Side-chain review of a minibinder against a DUF4440 domain-containing protein

The site on this DUF4440 domain-containing protein from Actinomycetota mixes nonpolar helical surface with polar loops and charged side chains. A binder, here a 77-residue minibinder, has to cover the oily portion without leaving nearby polar groups cut off from water and unpaired. Every verdict on binding comes from scoring predicted structures, so neither structures nor outcomes are measured.

Target sequence: MDYIASRPHRCNEKPDQRRRSMPSADARSPADTPEKLHMIIRDAINGTDLDAFCDAHEDDASVVLPPDGATAHGHDEIRAAIVPLLALGPEMETEVVKKLETDGLALTHGLWRLAVTEHGSRSEHRGVGTMVSRQQPDGTWRIVLDDPLSGV

Starting binder: NRDVEVMQRLKDDPEFHARFRREMRESMREQGKSESLIDAILESVDAEVAGFDGSGEFSYTVQLALSFYFDVVLPRQ

Predicted structure:
Amino acid sequence: MDYIASRPHRCNEKPDQRRRSMPSADARSPADTPEKLHMIIRDAINGTDLDAFCDAHEDDASVVLPPDGATAHGHDEIRAAIVPLLALGPEMETEVVKKLETDGLALTHGLWRLAVTEHGSRSEHRGVGTMVSRQQPDGTWRIVLDDPLSGV
Amino acid sequence: NRDVEVMQRLKDDPEFHARFRREMRESMREQGKSESLIDAILESVDAEVAGFDGSGEFSYTVQLALSFYFDVVLPRQ
């Protein structure tokens, strides 16, 4: 089954940090590298944290939506598109396998694996996505473009 | 169609609607869903209840919410 990176709007309150994932106290850790965006997205998906997912994206980011490859633009469309994935008990792993970076813009490739449960049936999916991110004035990074279906 | 019956009742019965929202939230919390996700799911249900015209066509989000209601919430009652 599919997954999608989508985010409707900015969230500024943050959470109960802990029970979703790692014992780390950094559930809301800022993305100080482009690679960390992949980990933030993984953790937001695994914790069903819609706000953390949304906050990883620029306000006008564009993302590809599995399975049909439609594009979501902006936080509202992204947010609406990711809700079904988060409702399916997702378990995601990811590994950044390539990075190109220049002038505050980065392109990363992430190898991902995703398990979901729908109607009592568990399924597993995998792929390689491409993410373009941009460094913000405060030094953190945000997603500008994300295509989980891009391939290698 | 059990989905149509629940959606009609959500539209017609404010007391049932309030109970549905509360029980759904409690059960989703027990499963570890975040408050922001729970809010988004319930908002989607509410929006489609408001537009409900008797047809059985619902967004995927609402289909999943109704399945959760029948598979998780009702059996715990």
């Amino acid at each position: 089954m599919d997954y999608i990176a989508s985010r409707p709007h900015r969230c500024n309150e943050k959470p109960d940090q802990r029970r979703r994932s790692m014992p780390s106290a950094d559930a809301r850790s800022p993305a100080d590298t482009p690679e960390k965006l992949h980990m933030i997205i993984r953790d937001a998906i695994n914790g069903t944290d819609l706000d953390a997912f949304c906050d990883a994206h620029e306000d006008d980011a564009s993302v590809v939506l599995p399975p049909d490859g439609a594009t979501a633009h902006g936080h509202d469309e992204i947010r609406a598109a990711i809700v079904p994935l988060l409702a399916l008990g997702p378990e995601m792993e990811t590994e950044v396998v390539k990075k190109l970076e220049t002038d505050g813009l980065a392109l990363t490739h992430g190898l991902w694996r995703l398990a979901v449960t729908e109607h009592g049936s568990r399924s597993e999916h995998r792929g390689v996505g491409t993410m373009v991110s941009r460094q913000q004035p405060d030094g953190t990074w945000r997603i500008v473009l994300d295509d989980p279906l891009s391939g290698v | 169609n059990r989905d149509v019956e629940v959606m009609q009742r959500l539209k017609d019965d404010p007391e049932f609607h309030a109970r549905f929202r509360r029980e759904m939230r409690e059960s989703m919390r027990e499963q570890g869903k975040s408050e922001s996700l729970i809010d988004a799911i319930l908002e989607s249900v509410d929006a489609e209840v408001a537009g409900f015209d008797g047809s059985g066509e619902f967004s995927y989000t609402v289909q999943l919410a109704l399945s959760f209601y029948f598979d998780v919430v009702l059996p715990r009652q």

Each trial alters the parent sequence, meaning the best design so far. Residues belong to the binder unless assigned to the target.

Trial 1 makes L37Q+Y60H. Leu37, in helix 3, rests against target Thr48, Val83 and Leu86, while Tyr60, in helix 4, covers target Pro84 and hydrogen-bonds to target Glu118. The variant is expected to be a much weaker binder. It has no reliable placement, plausibly because a polar amide suits the leucine's oily surroundings poorly, though His60 may contribute.

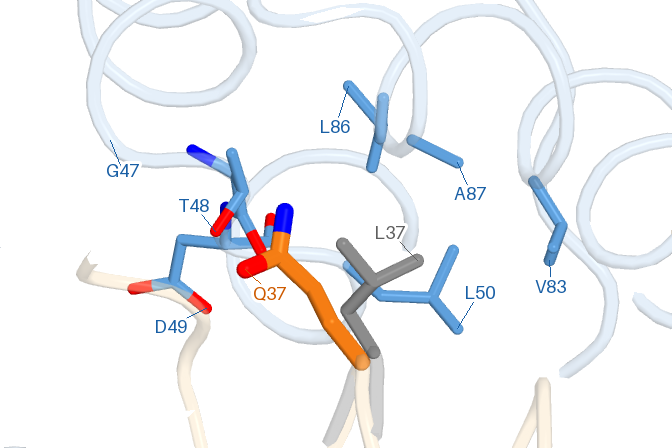
L37Q overlaid on the parent's pose, with the old side chain gray, the new one orange and target residues, including Thr48, Val83 and Leu86, blue. Here and below, any dashes link polar atoms that lie close in one sampled model; only those that persist from model to model count as bonds in the text.

Trial 2, L37V+A40D, changes the same leucine along with Ala40, which grazes target Leu50 and Val83. The pair is far inferior by the score, and its docking is uncertain. Valine may fall short of the leucine's partners, and aspartate would bring charge to nonpolar surface.

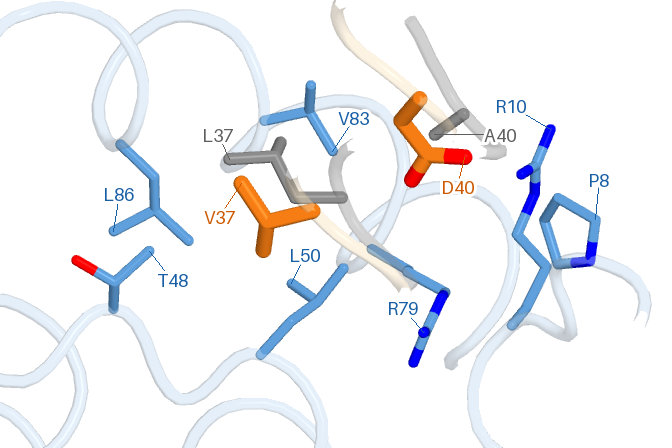
L37V+A40D, shown with target Thr48, Leu50, Val83 and Leu86.

Trial 3 combines K33A+S36P+L64R. Loop residue Lys33 lies against target Ala87, Ser36 in helix 3 hydrogen-bonds to the target backbone at Leu50 and Asp51, and Leu64 in helix 4 meets target Pro84 and Leu88. Much weaker binding is expected. No dependable complex emerges; losing the serine hydroxyl or charging a hydrophobic contact could each explain this.

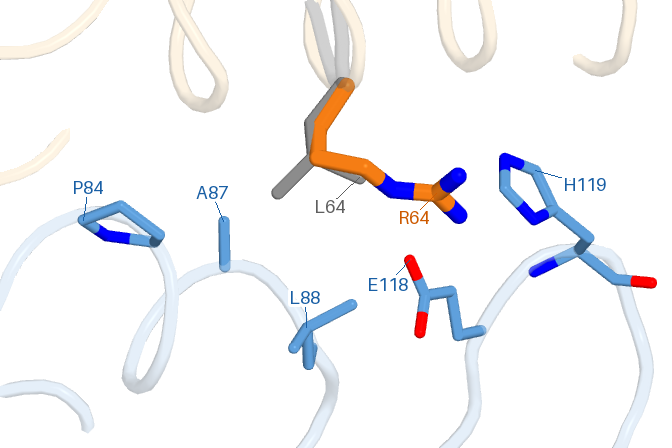
L64R overlaid on the parent's pose beside target Pro84, Ala87 and Leu88.

Trial 4 introduces I41F+L64F, replacing Ile41, a helix 3 residue brushing target Val83 and Ala87, and the leucine over target Pro84 and Leu88. By the score, the result is far inferior. Its position on the target is unresolved, perhaps because rigid aromatic rings fit poorly here despite being hydrophobic.

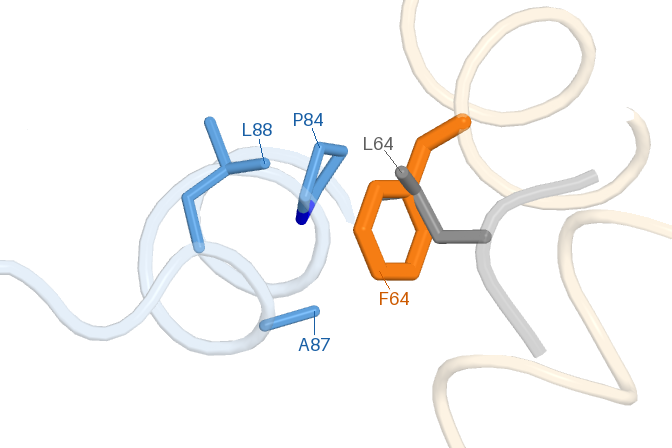
L64F with target Pro84, Ala87 and Leu88.

Trial 5 applies Y60R+S67N to helix 4, where Tyr60 engages target Pro84 and Glu118 and Ser67 only just reaches target His119. This design is expected to be a stronger binder and becomes the parent sequence. Arg60 still covers target Pro84 and forms a salt bridge with target Glu118. Asn67 sits against target His119 and hydrogen-bonds to it, and the unchanged Asp71 gains a bond to that histidine. Charge pairing and the amide's longer reach may both help.

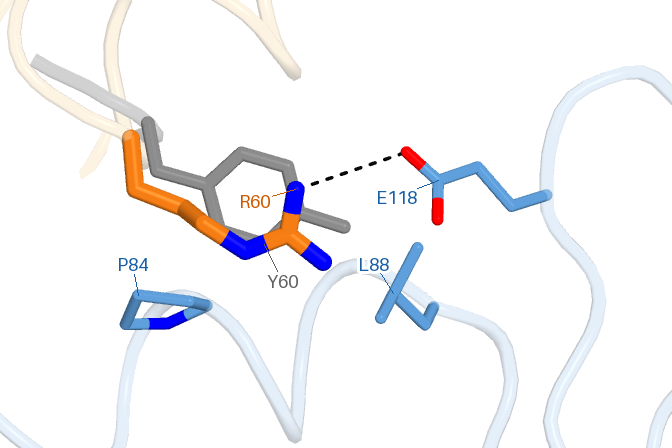
Y60R with target Pro84, Leu88 and Glu118.

Trial 6 tests S36T+A40I. Ser36 now bonds to the backbone of target Leu50, and Ala40 skims target Leu50 and Val83. The variant proves far inferior by the score. With no trustworthy pose, one can only infer that branched side chains crowd this close approach.

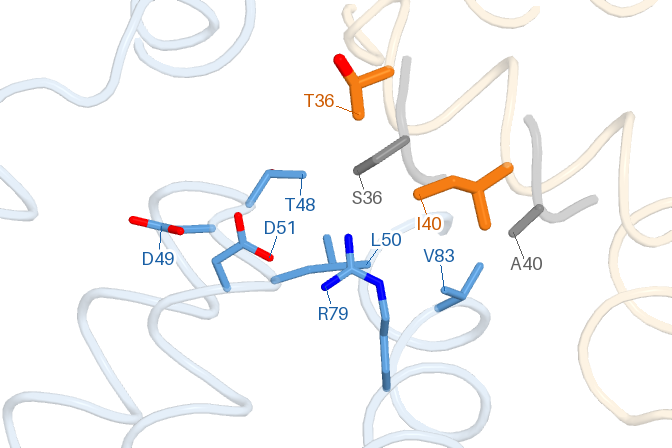
S36T+A40I with target Leu50, Asp51 and Val83.

Trial 7 brings together G56A+L64I+D71E. Loop residue Gly56 has no lasting target contact, Leu64 touches target Pro84 and Leu88, and Asp71 bonds to target His119. The score is essentially unchanged, so the parent sequence stays. Ile64 and Glu71 keep the same partners and Ala56 gains none, consistent with conservative replacements.

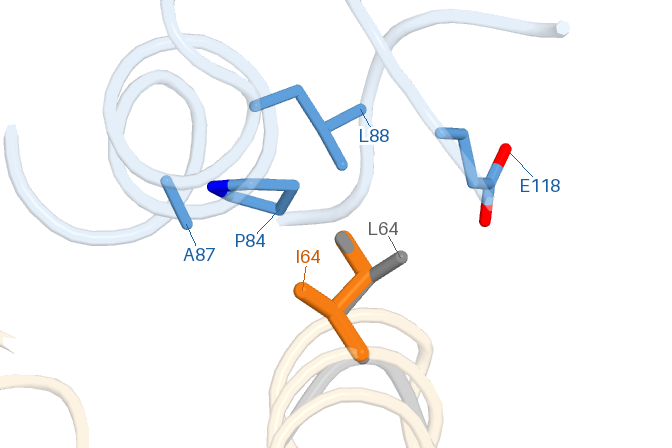
L64I near target Pro84 and Leu88, with the parent overlaid on the new pose.

Trial 8, L37N+A40T, alters the helix 3 pair facing target Thr48, Leu50, Val83 and Leu86. A much weaker binder is expected. The prediction settles on no clear arrangement, probably because short, polar asparagine cannot replace leucine's packing, although threonine may also intrude.

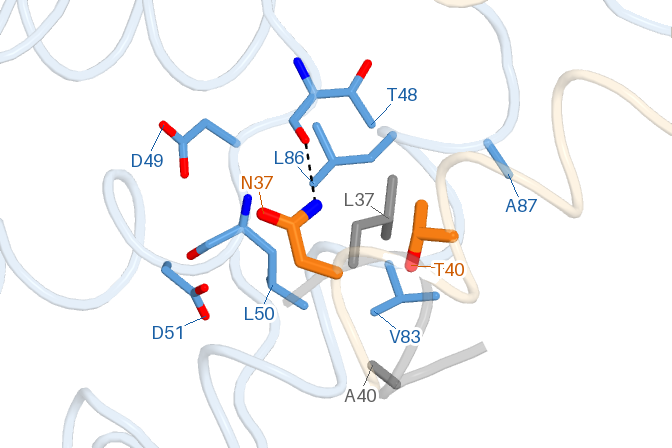
L37N+A40T with target Thr48, Leu50, Val83 and Leu86.

Trial 9 makes S36V+N67D+D71S, replacing hydrogen-bond partners of the target's Leu50 backbone and His119. It is far inferior by the score. The binder shifts, Val36 only grazes target Leu50 and Arg79, and Asp67 lies near the likewise negative target Glu118. Ser71 holds on to target His119, but Ser34 loses its backbone bond to target Thr48 and Arg60 loses its salt bridge. Repulsion and the missing hydroxyl at position 36 are both likely causes.

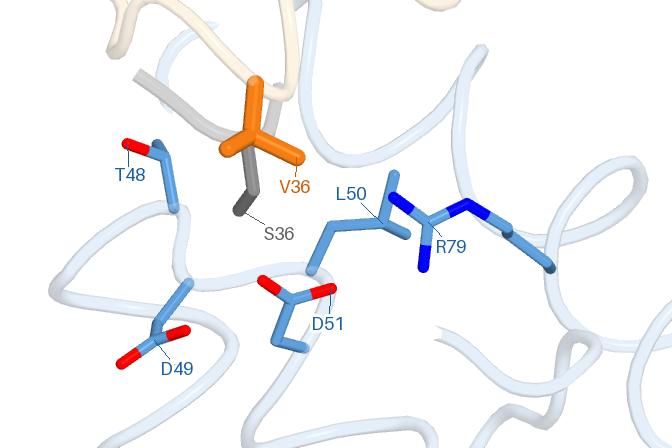
S36V with target Leu50, Asp51 and Arg79.

Trial 10 is G32Y+A40Y. Loop residue Gly32 lightly contacts target Gly47 and Thr48, as Ala40 does target Leu50 and Val83. The variant is expected to bind much more weakly. It finds no convincing placement, suggesting too little room for tyrosine at one or both positions.

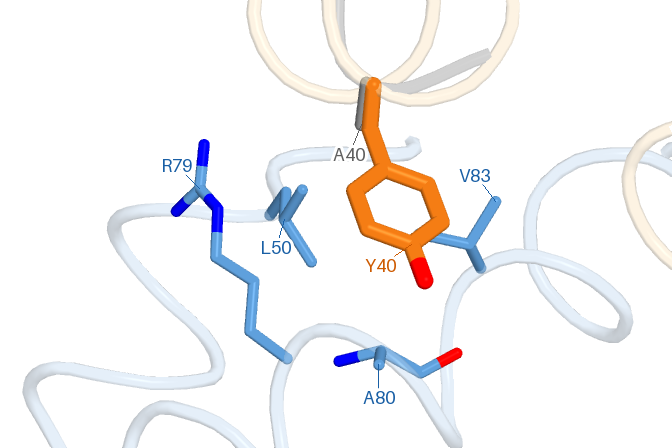
A40Y overlaid on the parent's pose near target Leu50, Arg79 and Val83.

Trial 11 pairs S34Y+L37A. Loop residue Ser34 hydrogen-bonds with target Thr48, which Leu37 also touches alongside target Val83 and Leu86. The score rates this far inferior, and the binding geometry is unclear. Alanine presumably leaves nonpolar surface uncovered, while tyrosine is unlikely to reproduce serine's short-range bonding.

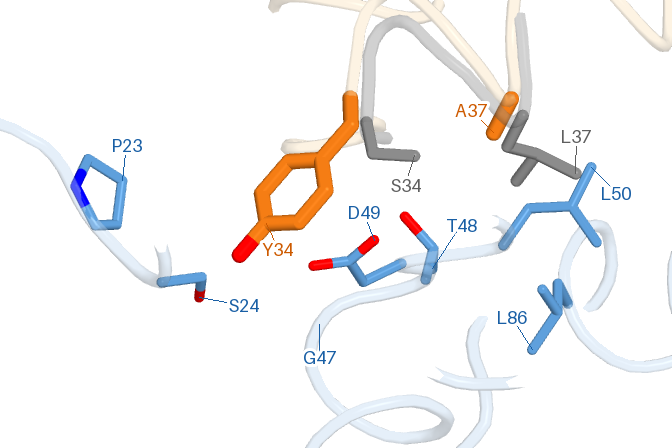
S34Y+L37A overlaid on the parent's pose near target Thr48, Leu50 and Leu86.

Trial 12 tries I41L+R60I. Ile41 borders target Val83 and Ala87, and Arg60 spans target Pro84 and Glu118. Expected binding is much weaker, with no well-defined complex. Isoleucine cannot form the salt bridge, a plausible cause, but the effect of Leu41 cannot be separated.

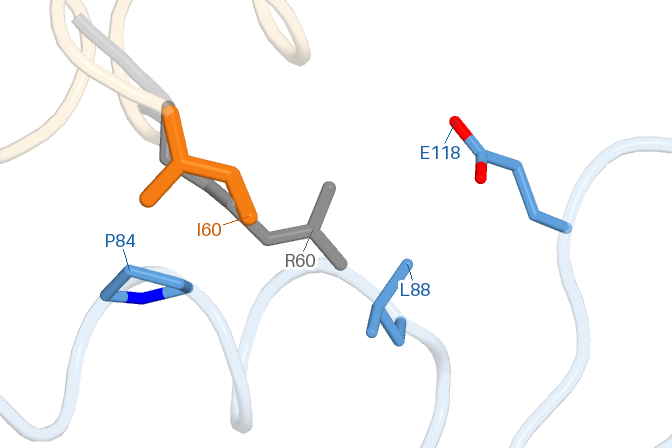
R60I with target Pro84, Leu88 and Glu118.

Trial 13, S36E+L37T+N67V, changes the serine bonded to target Leu50, the leucine on target Thr48, Val83 and Leu86, and the asparagine at target His119. This combination is far inferior by the score. Its contacts cannot be assigned reliably, but each substitution removes chemistry that the parent sequence uses, so all may contribute.

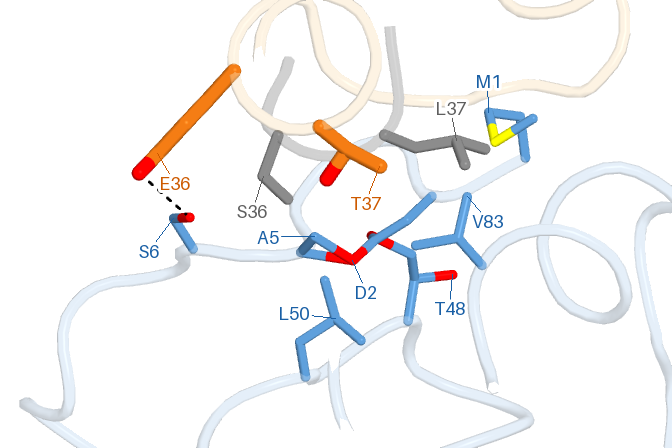
S36E+L37T with target residues including Thr48, Leu50 and Val83.

Trial 14 makes K33R+E57D+D71E. Lys33 leans on target Ala87, loop residue Glu57 has no consistent target partner, and Asp71 bonds to target His119. The design is superior by the score, and all three substitutions enter the parent sequence. Arg33 lightly touches target Thr48 and Ala87, Asp57 stays unengaged, and Glu71 adds packing against target His119 to its hydrogen bond. Longer reach may help, although D71E also appears in the neutral trial 7 and cannot take sole credit.

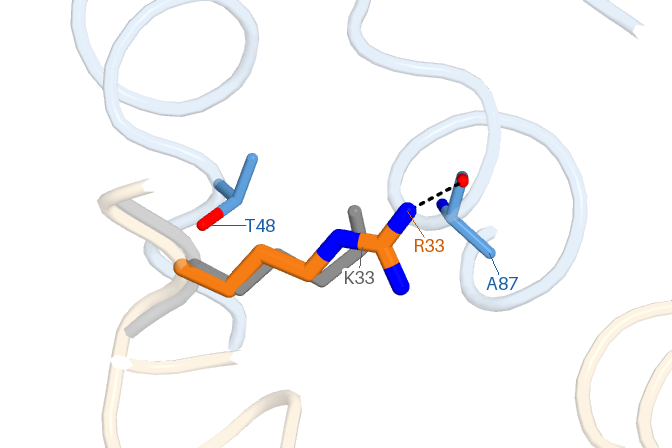
K33R with target Thr48 and Ala87.

Trial 15 introduces L64R+E71L, where Leu64 covers target Pro84 and Leu88 and Glu71 holds target His119. It is expected to be a far weaker binder. No credible pose results. As in trial 3, arginine would put charge on a nonpolar patch, and Leu71 also forfeits side-chain hydrogen bonding.

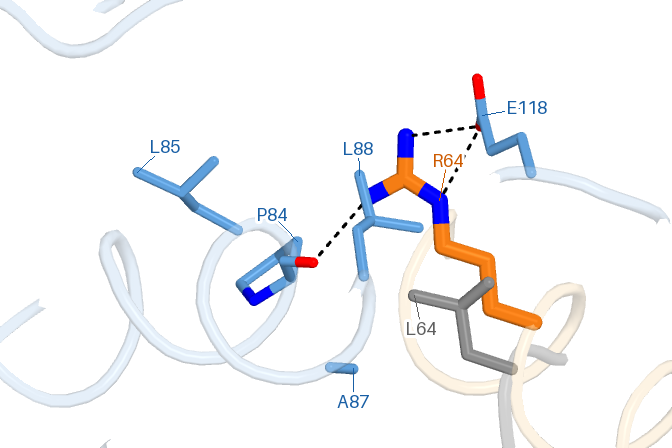
L64R with target Pro84, Ala87 and Leu88.

Trial 16 applies Q31R+L64I. Gln31, in helix 2, makes no persistent target contact, and Leu64 rests on target Pro84 and Leu88. A stronger binder is expected, and both substitutions are kept. Ile64 retains those partners and adds target Ala87, against which Ile41 now also settles. Closer packing may be responsible, yet L64I brings no gain in the combination of trial 7. Context or Arg31 may matter, though Arg31 has no stable contact to explain an effect.

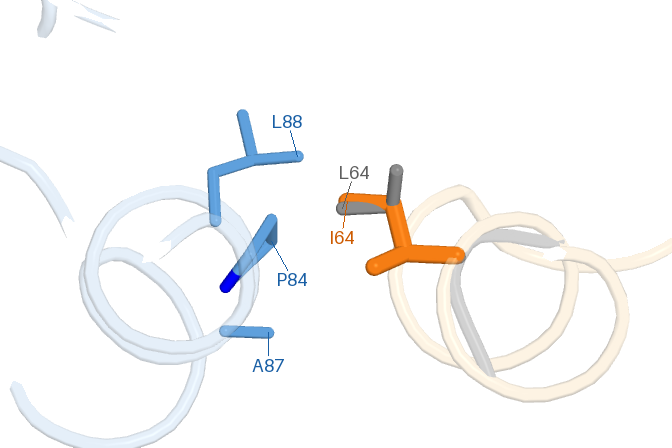
L64I near target Pro84, Ala87 and Leu88, with the parent overlaid on the new pose.

The best design overall comes from trial 16 and carries Q31R+K33R+E57D+Y60R+L64I+S67N+D71E. It is far superior to the start by the score. In its confidently predicted interface, Arg33 lies against target Thr48 and hydrogen-bonds to the backbone of target Ala87.

Final binder: NRDVEVMQRLKDDPEFHARFRREMRESMRERGRSESLIDAILESVDAEVAGFDGSGDFSRTVQIALNFYFEVVLPRQ

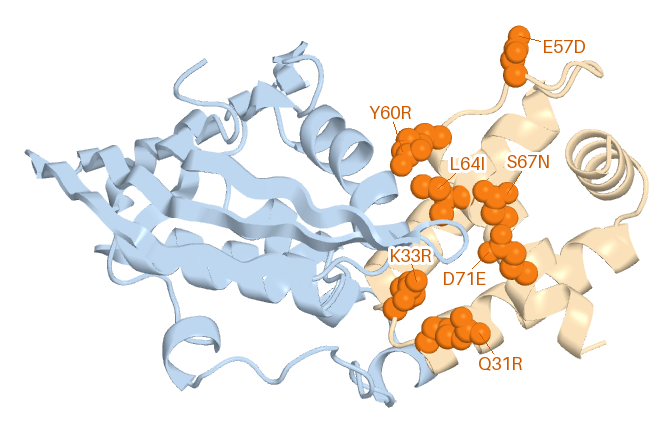
The final complex, with the target pale blue, the binder pale orange and side chains that differ from the start as orange spheres.

The predictions favor an aliphatic center: Leu37 on target Thr48, Val83 and Leu86, and isoleucine or leucine at position 64 on target Pro84 and Leu88, supported by Ile41 at target Ala87 and Thr61 at target Val83. On one flank they favor small hydrogen-bonding residues, Ser34 and Ser36, along the target backbone at Thr48, Leu50 and Asp51, with Arg33 nearby. On the other they favor positive Arg60 opposite target Glu118, and polar Asn67 and Glu71 at target His119.

Because every trial combines substitutions, the cautions are inferences. The predictions disfavor shorter or polar residues at binder position 37, anything larger than alanine at 40, replacing Ser34 or Ser36, aromatic bulk at 32, 41 or 64, arginine at 64, and an acid at 67 beside target Glu118.